A nanobody against a DUF2442 domain-containing protein

The target was a DUF2442 domain-containing protein from Geobacteraceae.

Target sequence: MYWDVISATVTNHLEFSVTFADGLSGRVKLLPTHLHGVFAPLGDPDMFNRLQVSDGFVSWPGNIDLAPDAMYEAIRRDGEWLLD

Starting nanobody, numbered sequentially along the chain: QVQLQESGGGLVQAGGSLRLSCAASGQTSSIDFMGWFRQAPGKEREFVALIDLGSGRTYYADSVQGRFTISRDNAETTVYLQMNSLKPEDTAVYYCAAIDLENLNLDNPFQYWGQGTQVTVSS

The two are predicted to dock like this:
Amino acid sequence: MYWDVISATVTNHLEFSVTFADGLSGRVKLLPTHLHGVFAPLGDPDMFNRLQVSDGFVSWPGNIDLAPDAMYEAIRRDGEWLLD
Amino acid sequence: QVQLQESGGGLVQAGGSLRLSCAASGQTSSIDFMGWFRQAPGKEREFVALIDLGSGRTYYADSVQGRFTISRDNAETTVYLQMNSLKPEDTAVYYCAAIDLENLNLDNPFQYWGQGTQVTVSS
């Protein structure tokens, strides 16, 4: 899909840049209020830095992932995606 | 440096097929993705298709899904766009583009572009 992630790079703790198949790019930031449930481990920088791109979406160890279509729409609309 | 050259454009009747080629030359081992964009008169350039030269994974715009197929040769210096069931709305200049991830620029992720080849689909 054109909204598949093709590259992602950690830029700061709880922040990464992302590029999609159609060339859209932007920034994703996880606010500390998002770090609960399955996302709680991402508070550890060593875990957050294990960000990977798999099959068109970003993920971390432990089956922690983010929906690429929601990410795409937020970045298309706002230039970034803030997760709270 | 990488240079991209498109070929295979032309005039075709609606329902017909064309195959575009994009030959890459220069330091092609640095290229991670190659793909196609198109621009119709008076419109913004739009994404058509992309292929990951490492994995072979392909990506398509909704408007061409199921009708267009991107592929590569085994040497991975040439990519192709097979365009089937062409519609007048597919009329555009088609551009080849490429990404080098080691020199990624978030403002312009596609660092290399061809000069374009015209595709005209008559009704």
């Amino acid at each position: 899909m054109y909204w598949d992630v093709i590259s992602a790079t950690v830029t700061n703790h709880l922040e990464f840049s992302v590029t999609f198949a159609d060339g859209l790019s932007g920034r994703v930031k996880l606010l500390p209020t998002h770090l609960h449930g399955v996302f709680a481990p991402l508070g550890d920088p060593d875990m957050f830095n294990r960000l990977q791109v798999s099959d068109g979406f970003v993920s971390w160890p432990g089956n922690i992932d983010l929906a690429p279509d929601a990410m795409y729409e937020a970045i298309r609309r706002d230039g970034e995606w803030l997760l709270d | 440096q990488v240079q991209l050259q498109e070929s295979g454009g032309g005039l075709v009747q609606a329902g017909g097929s064309l195959r575009l080629s994009c030959a890459a030359s220069g330091q092609t081992s640095s290229i991670d993705f190659m793909g196609w964009f198109r621009q119709a008169p008076g419109k913004e350039r739009e994404f058509v298709a992309l292929i990951d030269l490492g994995s072979g994974r392909t990506y398509y715009a909704d408007s061409v899904q199921g009708r267009f197929t991107i592929s590569r040769d085994n040497a991975e210096t040439t990519v192709y766009l097979q365009m089937n069931s062409l519609k007048p709305e597919d009329t555009a200049v088609y551009y080849c583009a490429a990404i080098d991830l080691e020199n990624l620029n978030l403002d312009n992720p596609f660092q290399y572009w061809g000069q374009g080849t015209q595709v005209t689909v008559s009704s």

All structures and effects on binding described here are a model's predictions, not measurements.

The first trial made two swaps in the nanobody's CDR3, E102Y and L106P. E102 had no lasting contact with the target, while L106 lay against target S25. The variant was predicted to bind much more weakly than the starting design, which remained the parent, the best design so far. No reliable pose emerged. Proline may have constrained the loop, but the tyrosine could also have been responsible.

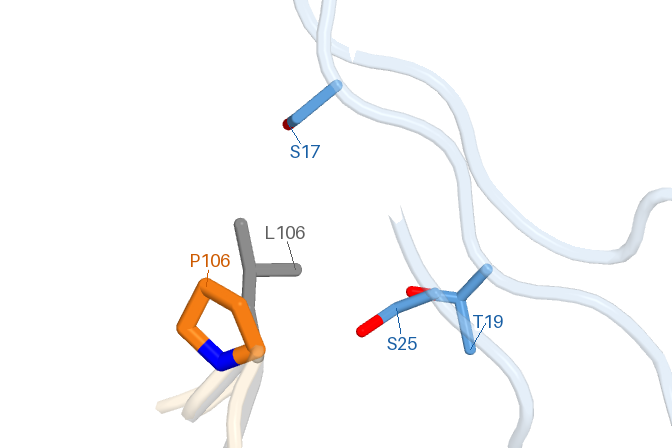
L106P near target S17, T19 and S25, with the old side chain gray, the new one orange and target residues blue. Throughout, dashed lines are the polar contacts of just the one model drawn; a bond that most other predictions lack is treated as absent in the text.

Trial 2 paired L106H with P109T, replacing the leucine beside target S25 and a CDR3 proline that rested on target T19 and G23. Predicted affinity was lower. The backbone of H106 hydrogen-bonded to target S25, and T109 kept the proline's contacts while adding a hydrogen bond to the backbone of target G23. These bonds did not explain the decline; losing the proline's rigidity may have outweighed them.

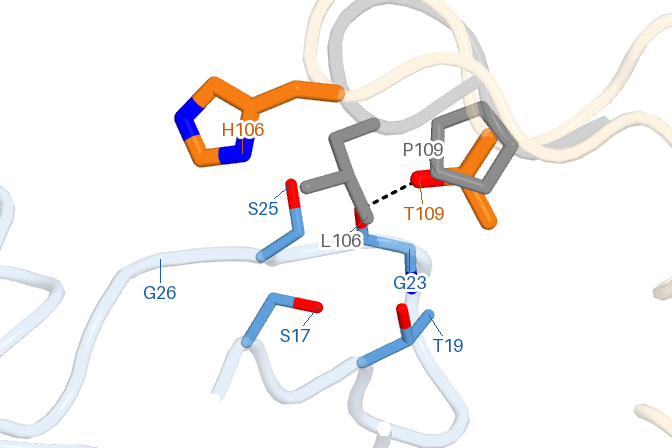
P109T and L106H with target T19, G23 and S25.

Trial 3 made the single swap L50I in CDR2, where leucine touched target I6 and A21. The calculation strongly disfavored it, and the complex could not be modelled with confidence. Isoleucine is the same size as leucine but branches next to the backbone, so this site was probably sensitive to shape.

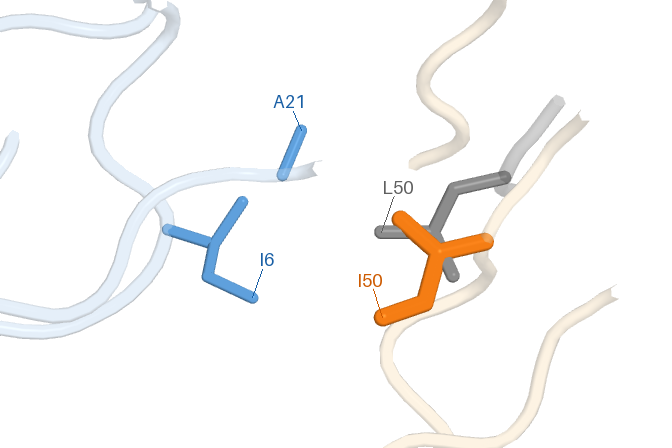
L50I beside target I6 and A21.

Trial 4 tested L106H alone, again replacing the leucine against target S25. This variant was predicted to bind more tightly and became the parent. The histidine lay against target S7, A8, S17 and V18, hydrogen-bonded to target T9 and T19, and bonded to target S25 through its backbone. Nanobody L104 also reached target S7, although L50 lost target I6 and R57 lost its packing and backbone bond with target D55. A ring that can both donate and accept hydrogen bonds apparently suited these hydroxyl-rich strands. The comparison also implicated P109T in the decline in trial 2.

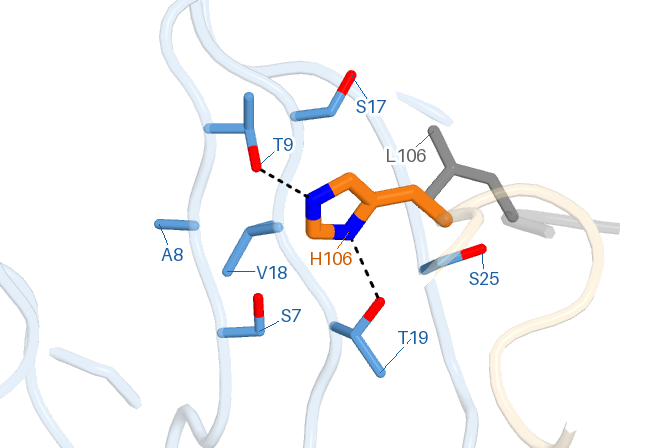
L106H among target S7, A8, T9, S17, V18, T19 and S25.

Trial 5 combined R57K and Y59H in CDR2. R57 formed a salt bridge with target D4, and Y59 lay against target D4 and A21. The pair was far inferior by the score and gave no dependable pose. Lysine preserved the positive charge, so the smaller, more polar ring at 59 was the likelier cause, though neither swap was isolated.

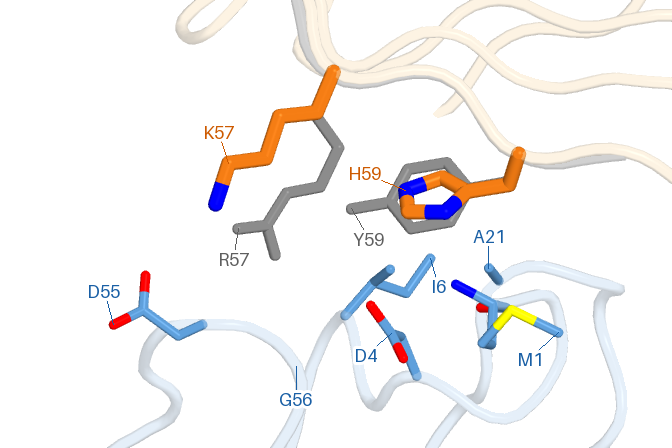
Y59H and R57K, overlaid on the parent's pose, near target D4, I6 and A21.

In trial 6, L50W replaced the leucine touching target A21, and L104N replaced the CDR3 leucine on target S7. Predicted affinity was much lower, and the binding geometry was uncertain. Tryptophan may have been too bulky for position 50, or asparagine may have offered too little nonpolar surface at 104.

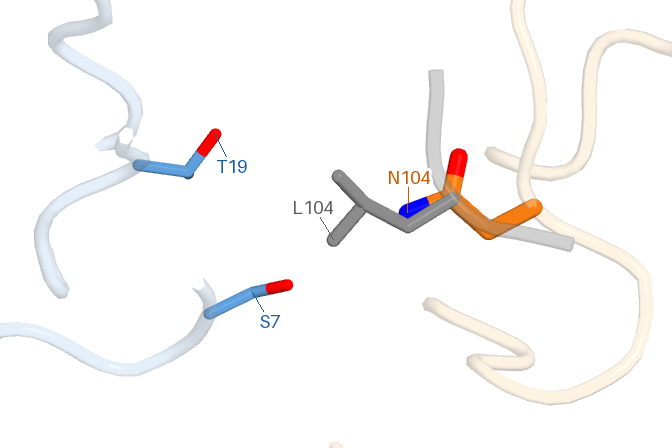
L104N, overlaid on the parent's pose, with target S7 and T19.

Trial 7 introduced L104M and F110R in CDR3. L104 contacted target S7, whereas F110 only grazed target A21 and G23. The variant was predicted to bind far more weakly, and no convincing complex was found. Despite its light contact, the phenylalanine may have supported the loop in a way that arginine could not. The flexible methionine may also have contributed.

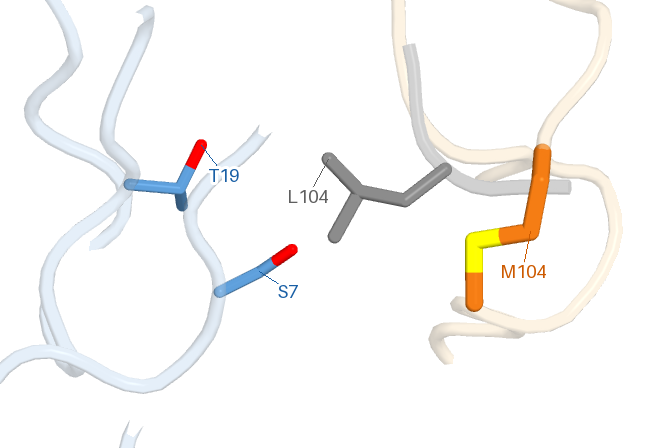
L104M, overlaid on the parent's pose, with target S7 and T19.

Trial 8 applied R57I and Y59K to the arginine paired with target D4 and the tyrosine against target D4 and A21. The calculation heavily disfavored the combination and settled on no reliable pose. Moving the positive charge to 59 apparently could not make up for removing both the original salt bridge and the aromatic ring.

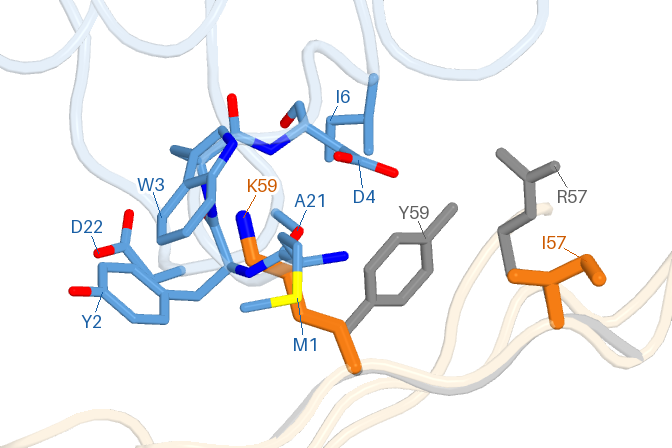
Y59K and R57I, overlaid on the parent's pose, near target Y2, D4 and A21.

Trial 9 placed two charges in CDR3, with L104R at the contact with target S7 and P109E at the contact with target T19 and G23. The result was far inferior by the score, with no trustworthy pose. Those target residues are uncharged and would offer little compensation for stripping water from either side chain.

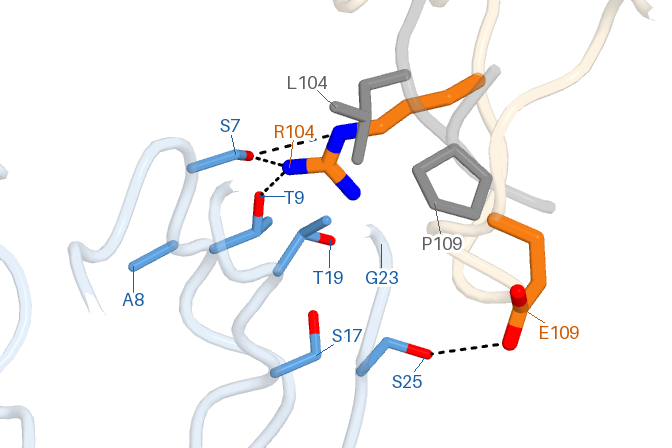
L104R and P109E with target S7, T19 and G23.

In trial 10, R57G and Y59E replaced the two CDR2 residues that met target D4, the tyrosine also touching target A21. Predicted affinity was sharply lower, and the nanobody could not be placed with confidence. Glycine removed the aspartate's positive partner, while glutamate probably put a repelling charge nearby.

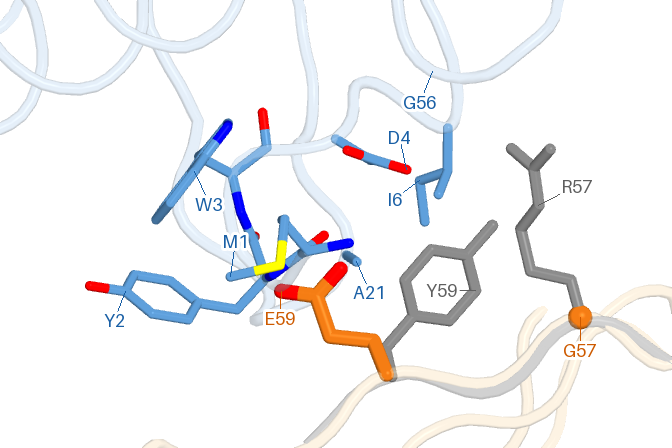
Y59E and R57G, overlaid on the parent's pose, near target D4, I6 and A21.

Trial 11 joined F33W in CDR1 with L104I. F33 rested on target I6, and L104 on target S7. The variant was predicted to bind much more weakly. W33 still met target I6, but I104 only brushed target S7 and T19. Nanobody Y59 gained contact with target M1 and a hydrogen bond to target D4, while D62 lost its packing on target Y2 and P109 lost target G23. The larger ring may have shifted the nanobody, although the swaps were not separated.

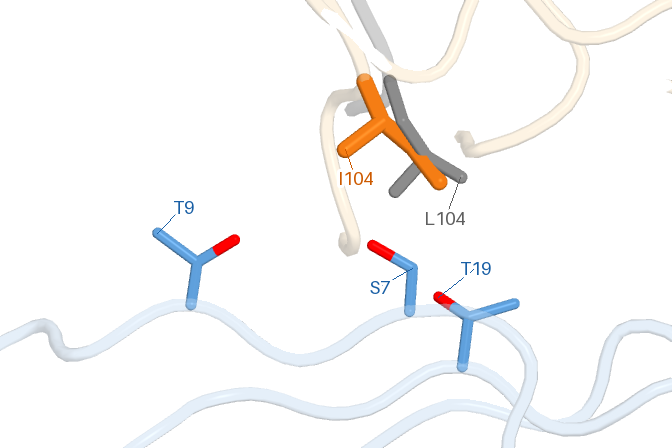
L104I with target S7, T9 and T19.

Trial 12 exchanged aromatic residues through Y59F and F110W. Y59 lay on target D4 and A21, and F110 made glancing contact with target A21 and G23. The pair was strongly disfavored by the calculation and yielded no credible pose. Either the tyrosine's hydroxyl mattered near the aspartate, or tryptophan was too large at 110, or both.

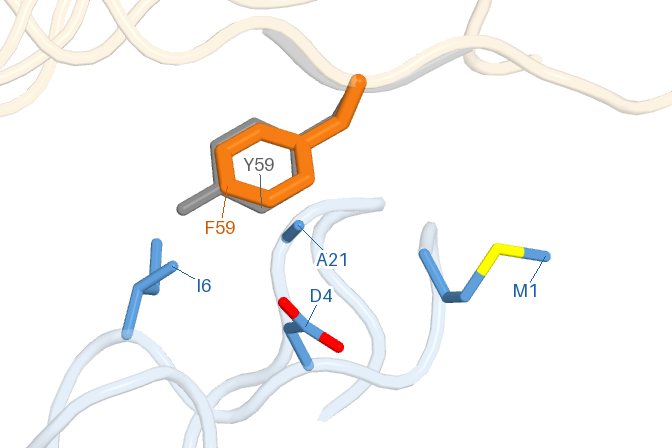
Y59F, overlaid on the parent's pose, with target M1, D4, I6 and A21.

Trial 13 combined R57A and H106F, altering the salt bridge to target D4 and the histidine bonded to target T9 and T19. Predicted affinity was far lower, and the pose was unresolved. Alanine has no charge and a phenyl ring cannot replace histidine's hydrogen bonds, so two polar anchors were probably lost together.

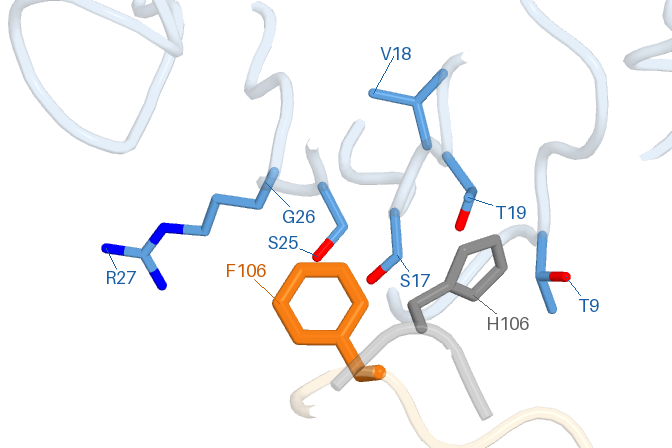
H106F with target T9, S17, V18, T19 and S25.

Trial 14 paired R57K with D107S. R57 bridged to target D4, and D107 in CDR3 made only faint contact with target S25. The variant was superior by the score, and both swaps passed into the new parent. K57 kept the salt bridge and S107 remained marginal, so the contacts did not explain the gain. Removing a negative charge may have helped against this acidic target. Lysine's acceptance here also strengthened the suspicion against Y59H in trial 5.

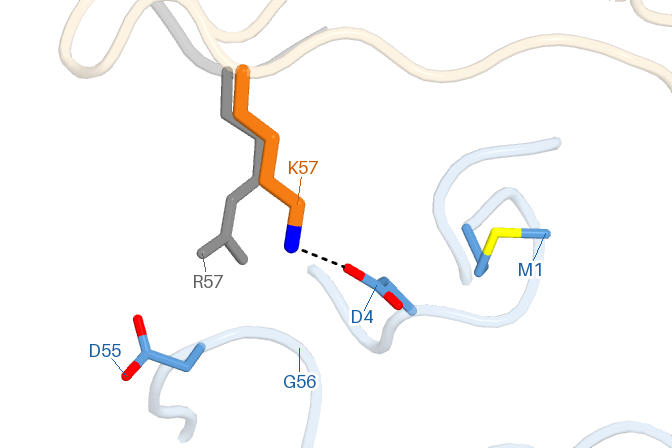
R57K near target D4 and D55.

Trial 15 made the reversions K57R and H106L, at the lysine paired with target D4 and the histidine spread across the target's strands. The variant was predicted to bind far more weakly. R57 bridged to both target D4 and D55, and nanobody F47 and Y59 gained target A21 and I6, respectively. However, L106 contacted only target S25, L104 lost target S7, and D62 lost a hydrogen bond to target Y2. Read alongside trial 4, this suggested that the histidine's network was worth more than a second salt bridge.

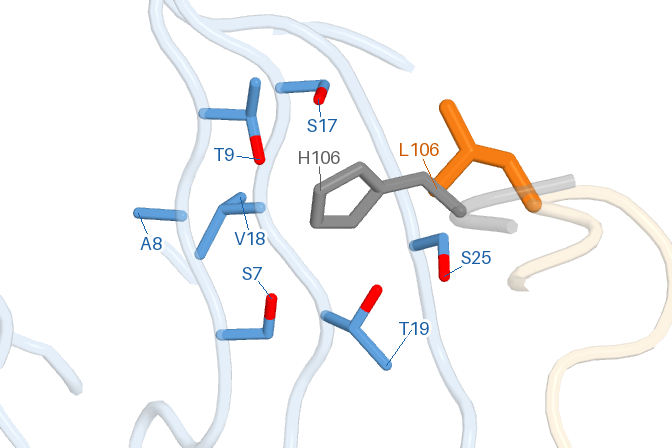
H106L among target S7, T9, S17, T19 and S25.

Trial 16 introduced F33S, at the ring on target I6, and P109R, at the proline on target T19 and G23. It was much inferior by the score, and no reliable complex was obtained. Serine presumably left the hydrophobic isoleucine poorly covered, while arginine put a long, charged chain in place of a compact, rigid one.

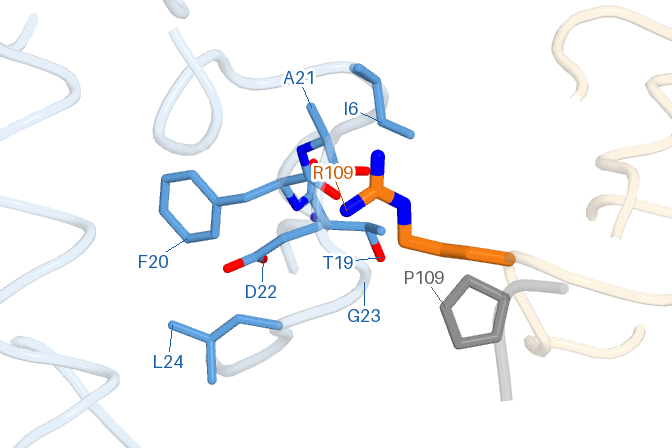
P109R, overlaid on the parent's pose, near target T19 and G23.

Trial 17 combined L50S and L104I, replacing the leucines against target A21 and S7, respectively. The calculation favored this variant, and it became the parent. S50 hydrogen-bonded to the backbone of target A21, and I104 lay against both target S7 and T19. Nanobody F33 gained target A21 and Y59 gained target Y2, while P109 lost target G23. A small polar residue at 50 may have made room for its neighbors, as isoleucine and tryptophan would not. L104I had also appeared in the disfavored trial 11, so its effect probably depended on its surroundings, and neither swap could be credited alone.

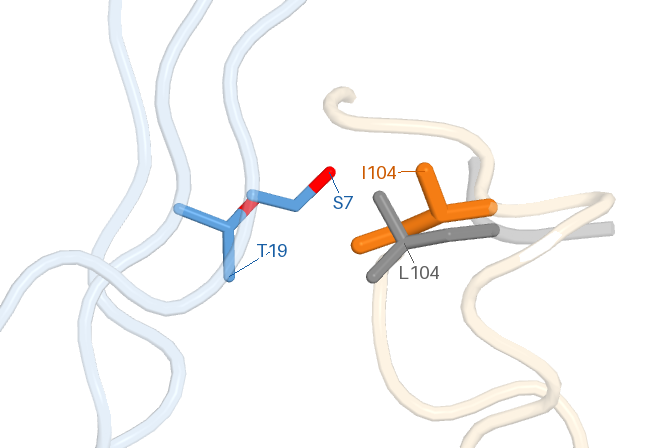
L104I with target S7 and T19.

Trial 18 made L101A and P109L in CDR3. L101 lightly touched target I6 and S7, and P109 rested on target T19. Predicted affinity was much lower, with no well-defined pose. Alanine may have removed support within the loop, and leucine may have loosened its backbone. Every variant lacking P109 had been disfavored, though each carried a second swap.

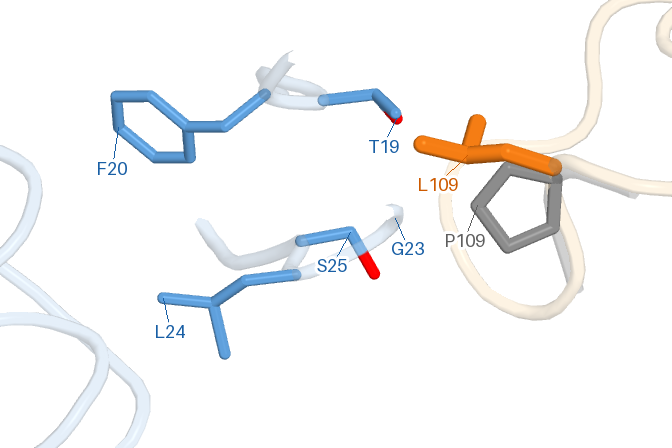
P109L, overlaid on the parent's pose, near target T19 and G23.

The best design was that of trial 17, carrying L50S, R57K, L104I, L106H and D107S. It was predicted to bind far more tightly than the starting nanobody, and its interface was modelled with confidence.

Final sequence: QVQLQESGGGLVQAGGSLRLSCAASGQTSSIDFMGWFRQAPGKEREFVASIDLGSGKTYYADSVQGRFTISRDNAETTVYLQMNSLKPEDTAVYYCAAIDLENINHSNPFQYWGQGTQVTVSS

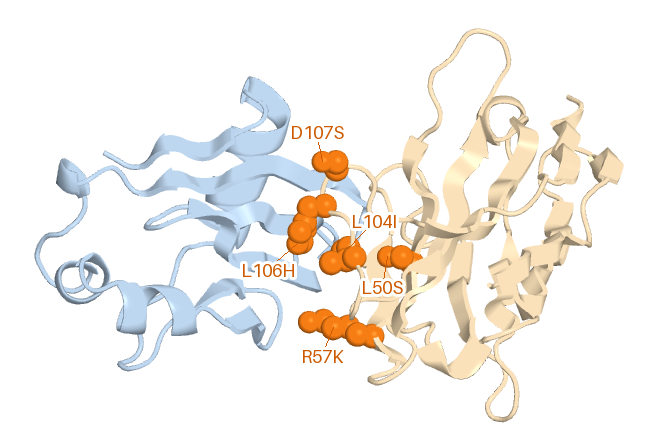
The final complex, with the target pale blue, the nanobody pale orange and the side chains that differ from the start as orange spheres.

Against this target, the predictions favored a binder that met the serine- and threonine-rich strands with histidine at 106, hydrogen-bonded to target T9 and T19. This was the only gain traced to a single swap. Around it, they favored uncharged, nonpolar side chains: I104 on target S7 and T19, P109 on target T19, and F110 on target G23. Serine at 107 accompanied a gain without a clear role in contact.

Across the rest of the interface, they favored phenylalanine at 33 over target I6 and A21, a small hydrogen-bond donor at 50 for the backbone of target A21, and a positive charge at 57 for target D4. Tyrosine at 59 covered target M1, Y2, D4 and A21. The framework residues F47 and D62 met target D22 and Y2, respectively, but were never varied.

The predictions disfavored isoleucine at 50 and variants that removed the charge at 57, replaced F33, Y59, H106, P109 or F110, or put tryptophan at 50 or a charge at 104. Most of these warnings came from paired swaps, often with uncertain poses, so they apply more firmly to the combinations than to any one residue.